Q: What are the target and the starting binder?

A: The target, a DUF2690 domain-containing protein from Streptomyces, or possibly one domain of it: MRMISTAVATLALAASSLIPATHTTAPHTSAKAPLPTCKGLTCNGLTPEEGGCADNADTLDSRTLGSARVELRYKAACRAAWVRVHGPVGTVGTVANTANPQNTYETRIDRGSDAHSRMVNDMDLKAAACMTVPGAGTVCTDWK

The starting design, a 71-residue minibinder: MSEVQKLSRLLMVIMYLQYKLENFDEYLDKNYGSLFSKKEIKKFNKFFEKSEKFLEEAAQIVKEKLKKLNA

Here is the predicted structure of the unmutated complex.
């Protein structure tokens, strides 16, 4: 009754829940990432999406606080950085660069479990990010 | 601006000062090190060590205030 056929059927059901429906040979339907529309200084104050910087971005540094995480995000084609946070509602992330560290952009998780900020210029500069988690504290990346 | 935003900005400025202190240490050694004796360089190194410690203490004051805020 629960022989090899049962084990195979169970494995197939589990595999169907894990396997993406497509490993098509043609990712031609995937939109190509938008080309960057900004570089360095012209990225200041744009969202990563507005700048065409969001796809395939790098994480230059990250920190955790409990289950929450802050990421210093960077797109080399844009020479720009931003902050992404993952955590509870009310979590705040901030990002600045070494040209004007008082000019920060911030994001706040207002719903769901993540958010990201507008960008700062990171051409020939460093950037850093901080995260404040309500009731838990603050962690910061290095300048990268 | 909220208190969290203001304090987070202040923390970024303190972190920037820590970064610039490191740059000053390297700049001084690289460009002016030959003008100073080893004894004078030791005095600069103590200055950098104490200054970094004080900036870290300032950062901790701001972090403690952020921790106490009811968000």
């Amino acid at each position: 009754m629960r022989m090899i056929s049962t084990a195979v059927a169970t494995l197939a059901l589990a595999a169907s829940s894990l396997i993406p429906a497509t490993h098509t040979t043609a990712p031609h339907t995937s939109a190509k990432a938008p080309l960057p529309t900004c570089k360095g200084l012209t990225c200041n104050g744009l969202t990563p999406e507005e700048g065409g910087c969001a796809d395939n971005a790098d994480t230059l540094d990250s920190r955790t606080l409990g289950s929450a995480r802050v990421e210093l995000r960077y797109k080399a084609a844009c020479r720009a950085a931003w902050v992404r946070v993952h955590g509870p509602v009310g979590t705040v992330g901030t990002v600045a660069n070494t040209a004007n560290p008082q000019n920060t952009y911030e994001t706040r998780i207002d719903r769901g479990s993540d958010a990201h900020s507008r960008m700062v210029n990171d051409m020939d500069l460093k950037a850093a990010a901080c995260m404040t988690v309500p009731g838990a504290g603050t962690v910061c990346t290095d300048w990268k | 601006m909220s208190e969290v935003q203001k304090l987070s900005r202040l923390l970024m400025v303190i972190m920037y000062l820590q970064y610039k202190l490191e740059n000053f240490d390297e700049y001084l050694d690289k460009n002016y090190g030959s003008l100073f004796s080893k004894k004078e360089i030791k005095k600069f190194n103590k200055f950098f060590e104490k200054s970094e410690k004080f900036l870290e203490e300032a950062a901790q004051i701001v972090k403690e205030k952020l921790k106490k805020l009811n968000a």

Q: Where do they meet?

A: The binder's first helix lies across target strands bearing T94, A96, C130 and C140, and reaches loop residues including T98, Q102 and W143. Its second helix touches target G137. Every mutation is in the binder, and every residue numbered 90 or above is the target's. All structures and binding outcomes here are computed rather than measured.

Q: The first candidate changes R to I at position 9. What happens?

A: Predicted affinity stays about level, so the starting design remains the baseline. R9 hydrogen-bonds to the backbone of target Q102. Isoleucine touches Q102 without that bond, suggesting it is dispensable here. Binder Y16 also loses contact with W143.

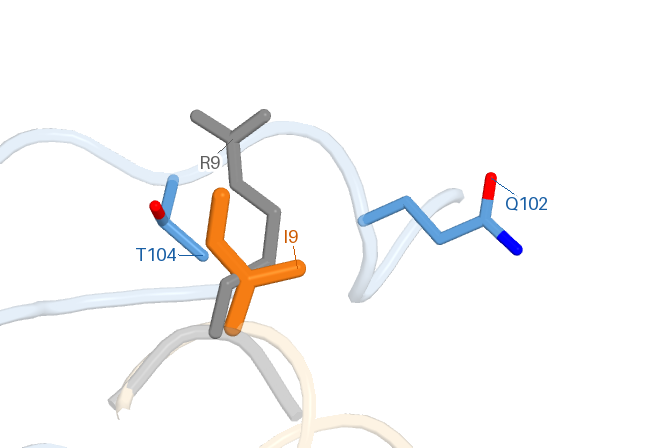
R to I at position 9 near target Q102 and T104, with the old side chain gray, the new one orange and target residues blue. Here and below, any dashes link polar atoms that lie close in one sampled model; the text counts only contacts that most of the models share.

Q: What about Q to E at position 5, S to D at 8, R to A at 9 and Y to H at 16?

A: These are expected to hurt badly and are dropped. The original residues meet target E106, T94, Q102 and the T98, P101 and W143 patch, respectively, but the candidate cannot be placed reliably. New acids near E106 might be repelled, though no mutation is isolated.

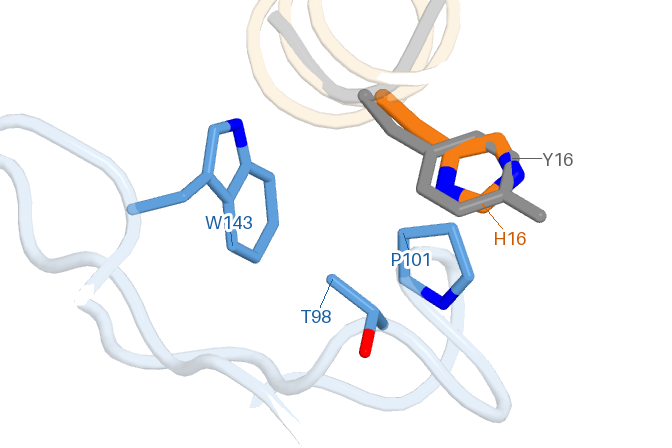
Y to H at position 16, overlaid on the earlier pose, with target T98, P101 and W143.

Q: And S to F at position 8, K to S at 63, L to K at 66 and L to Y at 69?

A: The calculation strongly disfavors them, and their binding geometry is uncertain. The small S8 sits against target T94, where phenylalanine may not fit. K63 and L66 only graze the target and L69 has no lasting contact, but they could contribute too.

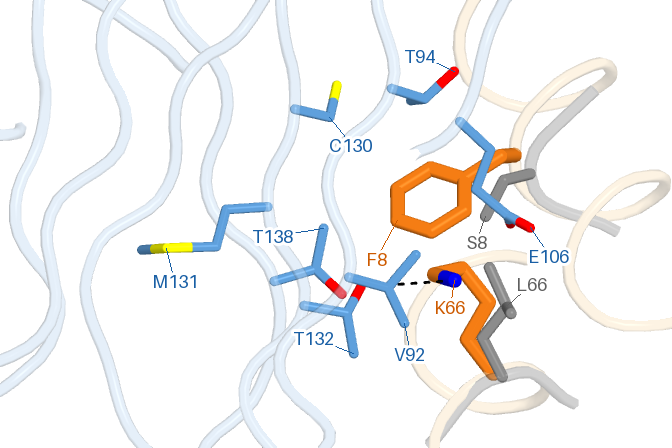
S to F at position 8 and L to K at 66, with target residues including T94, T132 and T138.

Q: How do L to H at position 11 and K to Y at 67 fare?

A: Predicted binding hardly changes, and the baseline stays. L11 rests against target C130 and C140, which histidine only brushes. Position 67 trades G137 for G135 and A136, so a loss and a gain could be cancelling.

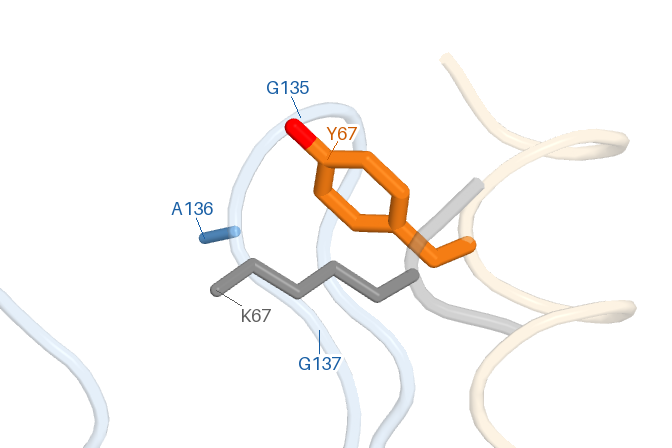
K to Y at position 67, with target G135, A136 and G137.

Q: Suppose R becomes Y at position 9 and L becomes R at 11?

A: This is expected to be a far weaker binder, with no dependable placement. It removes the arginine that bonds to Q102 and puts a charge where leucine covers the nonpolar cysteines. Either might be responsible.

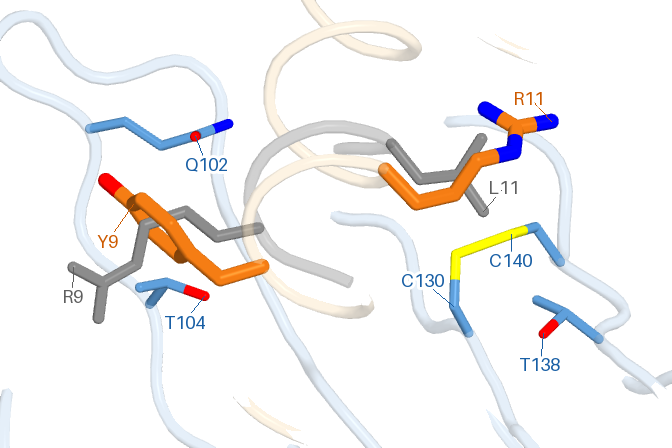
R to Y at position 9 and L to R at 11, with target Q102, T104, C130 and C140.

Q: What of L to Q at position 11 with K to Q at 67?

A: The calculation is essentially indifferent, so neither is kept. Q11 retains C130 but not C140, while Q67 still meets G137. Binder N70 gains hydrogen bonds to the backbone of G90 and T132, perhaps offsetting contacts lost by binder V4 and Y16.

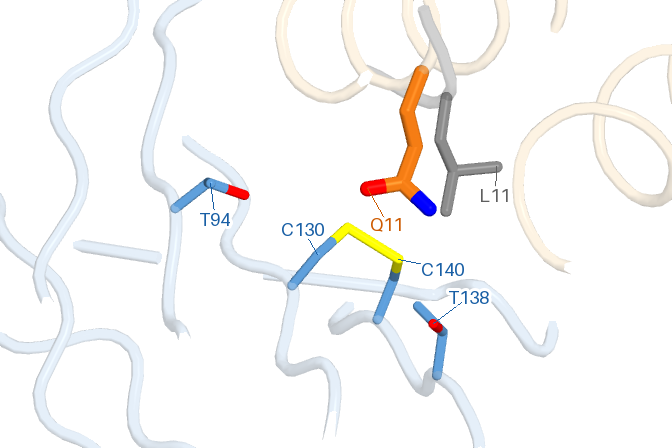
L to Q at position 11, with target T94, C130, T138 and C140.

Q: And L to Y at position 11 alone?

A: Predicted affinity falls. Tyrosine touches both cysteines as leucine does, and binder M12 adds A128, so the contacts do not explain the drop. The larger ring may fit less comfortably.

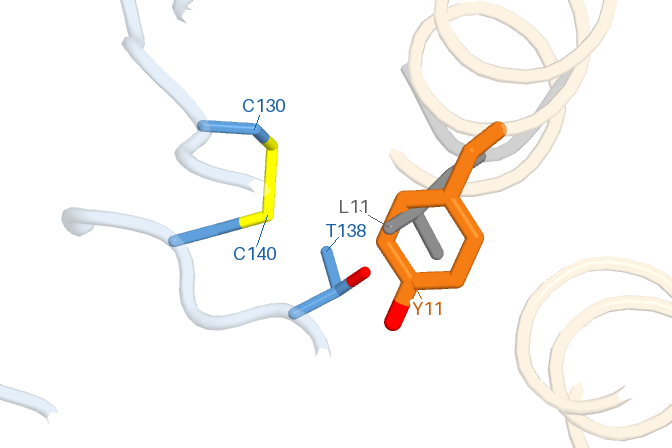
L to Y at position 11, with target C130, T138 and C140.

Q: What follows from S to P at position 8 and L to D at 11?

A: They are predicted to destabilize the complex severely, leaving no trustworthy pose. Proline could disrupt the helix beside T94, and aspartate would be costly to bury against the cysteines. The two effects cannot be separated.

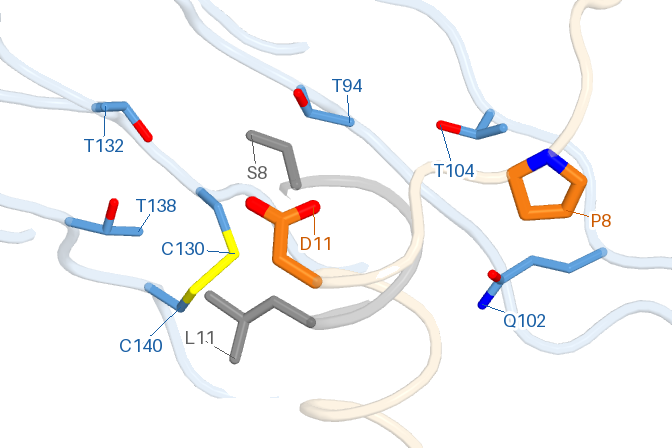
S to P at position 8 and L to D at 11, with target residues including T94, C130 and C140.

Q: How about D to E at position 25 and L to V at 69?

A: The pair is expected to help and joins the baseline. Neither position holds a contact with the target before or after, so the contacts offer no explanation.

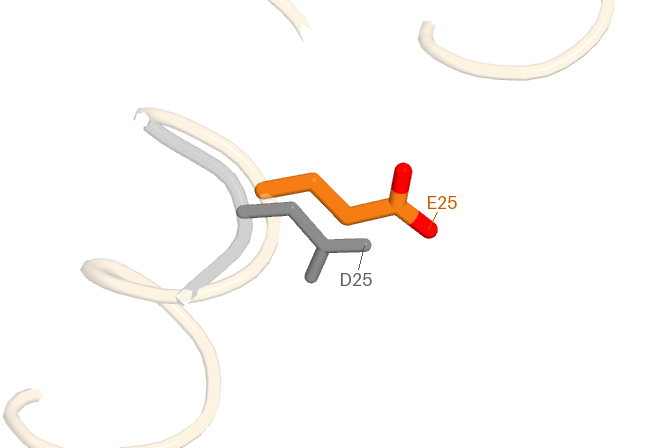
D to E at position 25, with no target residue near enough to draw.

Q: What does N to S at position 70 do?

A: Predicted affinity rises, and the mutation is carried forward. In the baseline, N70 lies against target T132 and P134 and makes a backbone-to-backbone hydrogen bond with G135. Serine only skims that stretch. A smaller side chain may sit more easily there, but that is an inference.

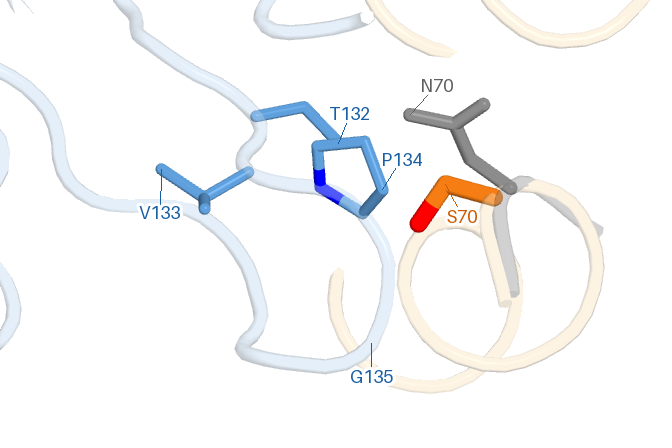
N to S at position 70, with the old binder overlaid on the new pose beside target T132, V133, P134 and G135.

Q: And M to V at position 15?

A: It is expected to hurt greatly and is discarded. M15 spans target C130, C140 and W143. Valine keeps W143, including the backbone hydrogen bond, but loses both cysteines. Binder S8, R9 and L11 also lose contacts, though M12 and K67 gain some. Methionine's long, flexible side chain seems to matter.

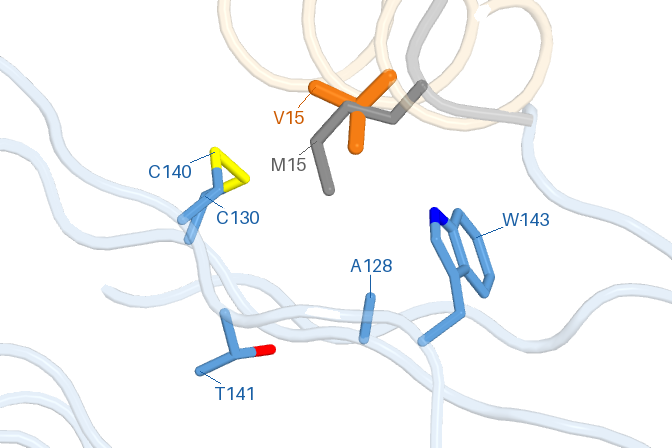
M to V at position 15, with target residues including C130, C140 and W143.

Q: What about R to L at position 9 with L to K at 28?

A: The calculation heavily disfavors this candidate. R9 now hydrogen-bonds to both Q102 and T104, whereas leucine merely touches Q102. Yet isoleucine is tolerated in the starting design, so the mutation at 28, off the interface, may also matter.

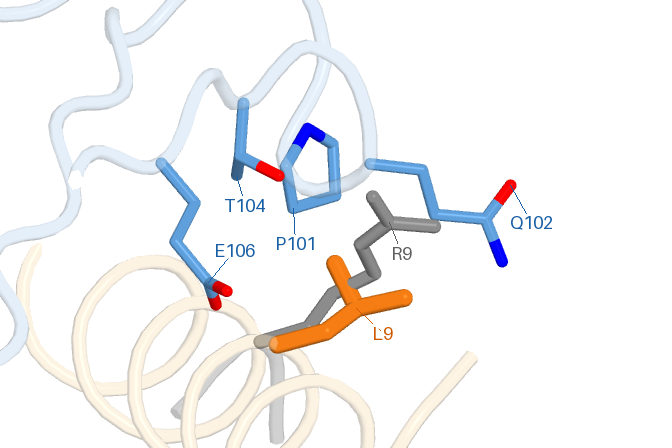
R to L at position 9, with target P101, Q102, T104 and E106.

Q: Consider R to K at position 9, V to N at 13, Y to L at 16 and L to Q at 28.

A: A weaker binder is expected. K9 touches T104 without arginine's hydrogen bonds, N13 loosens the contact with Q102, and L16 misses P101. Binder M12 also loses T104, while position 28 remains off the interface. Thinner coverage of this target loop is a plausible cause.

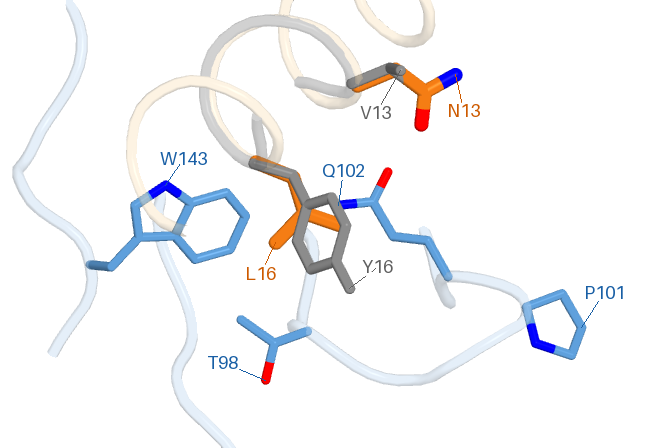
Y to L at position 16 and V to N at 13, with target T98, P101, Q102 and W143.

Q: And R to F at position 9, M to L at 12, Y to F at 16 and K to N at 67?

A: Predicted affinity falls sharply. M12 reaches across T94, V95, A96, T104, A129 and C130, but branched leucine meets only A128 and C130. F9 touches the Q102 loop without hydrogen bonds, F16 loses P101 and N67 loses A136. The reduced reach at 12 is suggestive, though not isolated.

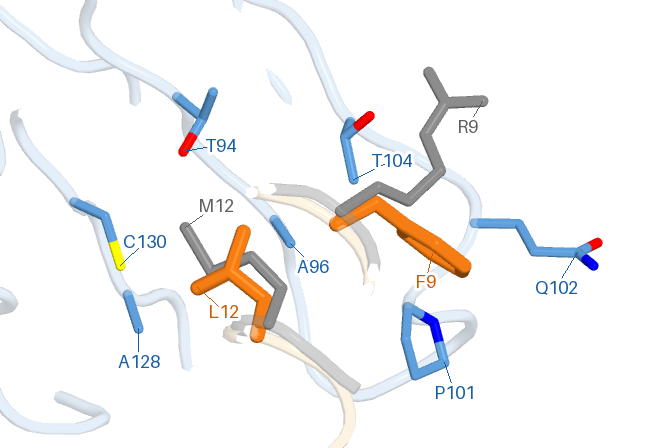
M to L at position 12 and R to F at 9, with target residues including T94, A96, Q102 and C130.

Q: How do M to K at position 15 and N to D at 45 fare?

A: They are predicted to destabilize the complex. Lysine keeps C140 and W143 and adds a hydrogen bond to the backbone of T141, but both it and binder L11 lose C130. Position 45 makes no lasting contact. As with valine, uncovering C130 may be costly.

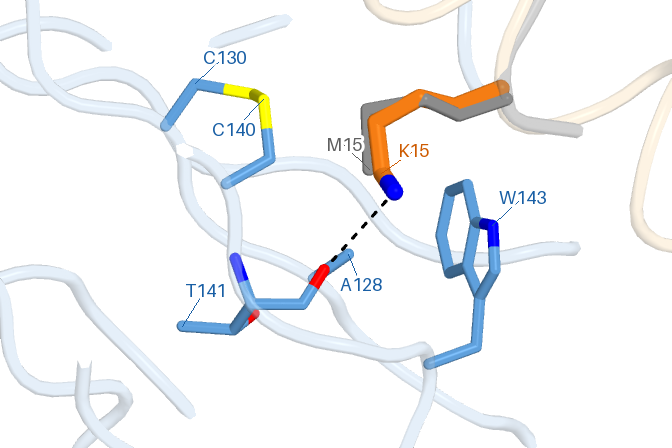
M to K at position 15, with target C130, C140, T141 and W143 among the residues shown.

Q: What about V to Q at position 4, E to K at 22, D to A at 29 and E to D at 49?

A: The calculation favors this set, which becomes the baseline. V4 rests against V92, while Q4 only brushes V92 and T132, and the other positions lie off the interface. Binder M12 trades A129 and C130 for A128 and W143, K67 gains G135, and S8 leaves T94. No single mutation can be credited.

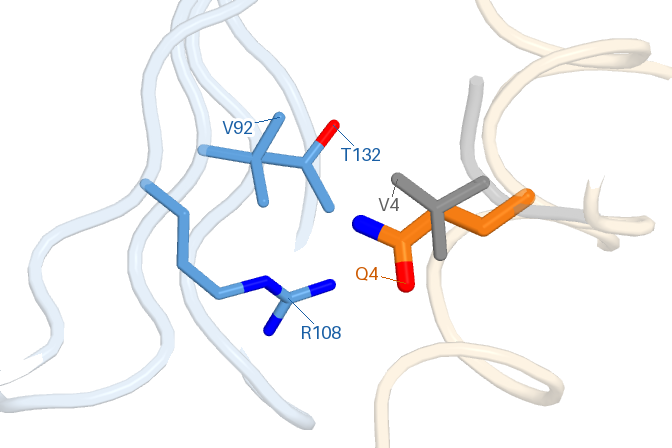
V to Q at position 4, with target V92, R108 and T132.

Q: And S to D at position 70?

A: That is expected to hurt, so serine stays. In this baseline S70 hydrogen-bonds to the backbone of G135. Aspartate holds no contact and the pose shifts, perhaps because a larger, charged group suits this loop poorly.

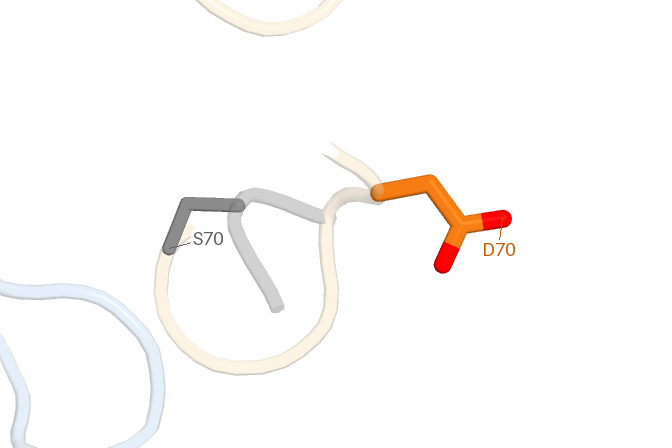
S to D at position 70, with the old binder overlaid on the new pose and no target residue near enough to draw.

Q: Take R to Q at position 9, M to A at 15, L to Y at 66 and K to D at 67.

A: A much weaker binder is predicted, and its placement is unreliable. The original residues touch T104, the cysteines and W143, T138, and G135 to G137, respectively. Shortening M15 fits the valine result, but the others may share the blame.

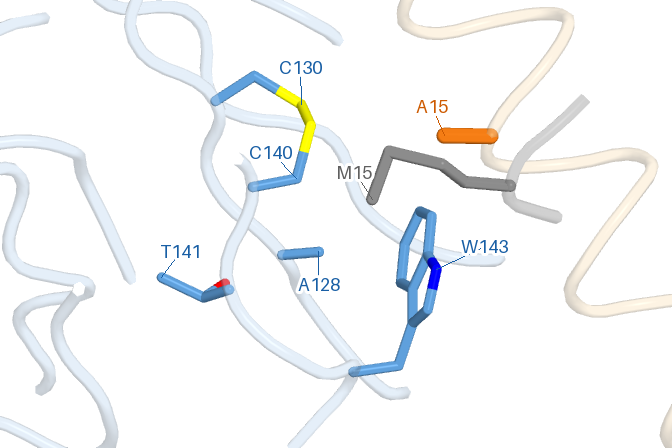
M to A at position 15, with target residues including C130, C140 and W143.

Q: What about F to K at position 54 and E to K at 64?

A: Predicted affinity is about the same, and neither is adopted. Both positions are off the interface before and after.

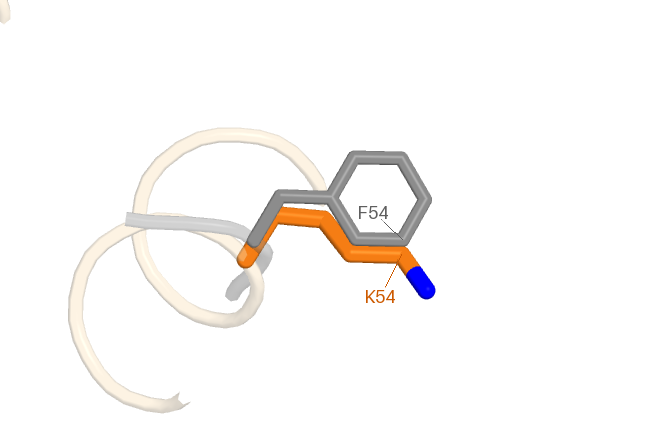
F to K at position 54, with no target residue near enough to draw.

Q: Which design comes out best overall?

A: The one with Q4, K22, E25, A29, D49, V69 and S70. It is expected to bind far more strongly than the starting design, and its interface is modelled with confidence.

Its sequence: MSEQQKLSRLLMVIMYLQYKLKNFEEYLAKNYGSLFSKKEIKKFNKFFDKSEKFLEEAAQIVKEKLKKVSA

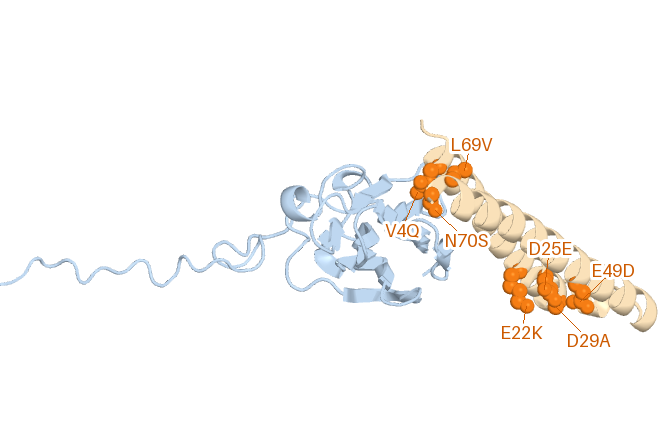
The final complex, with the target pale blue, the binder pale orange and side chains that differ from the start as orange spheres.

Q: What does this target want from a binder?

A: The predictions favor a first helix with long, flexible, nonpolar side chains at its center: M12 across target T94 to A96, and M15 over C130, C140 and W143. The evidence is most direct for M15. Binder Y16 and Y19 supply aromatic rings against T98 and W143, though neither is tested alone. L11 covers the cysteines, and histidine or glutamine is tolerated there alongside mutations at 67. Position 9 accepts arginine or, in the starting design, isoleucine. On the second helix, L66 and K67 meet G135 to T138, and a small serine is preferred at 70.

The calculation disfavors valine at 15, tyrosine at 11 and aspartate at 70. Charges at 11 or 15, replacements for S8 and leucine at 12 also look risky, though they appear only in combination with other mutations.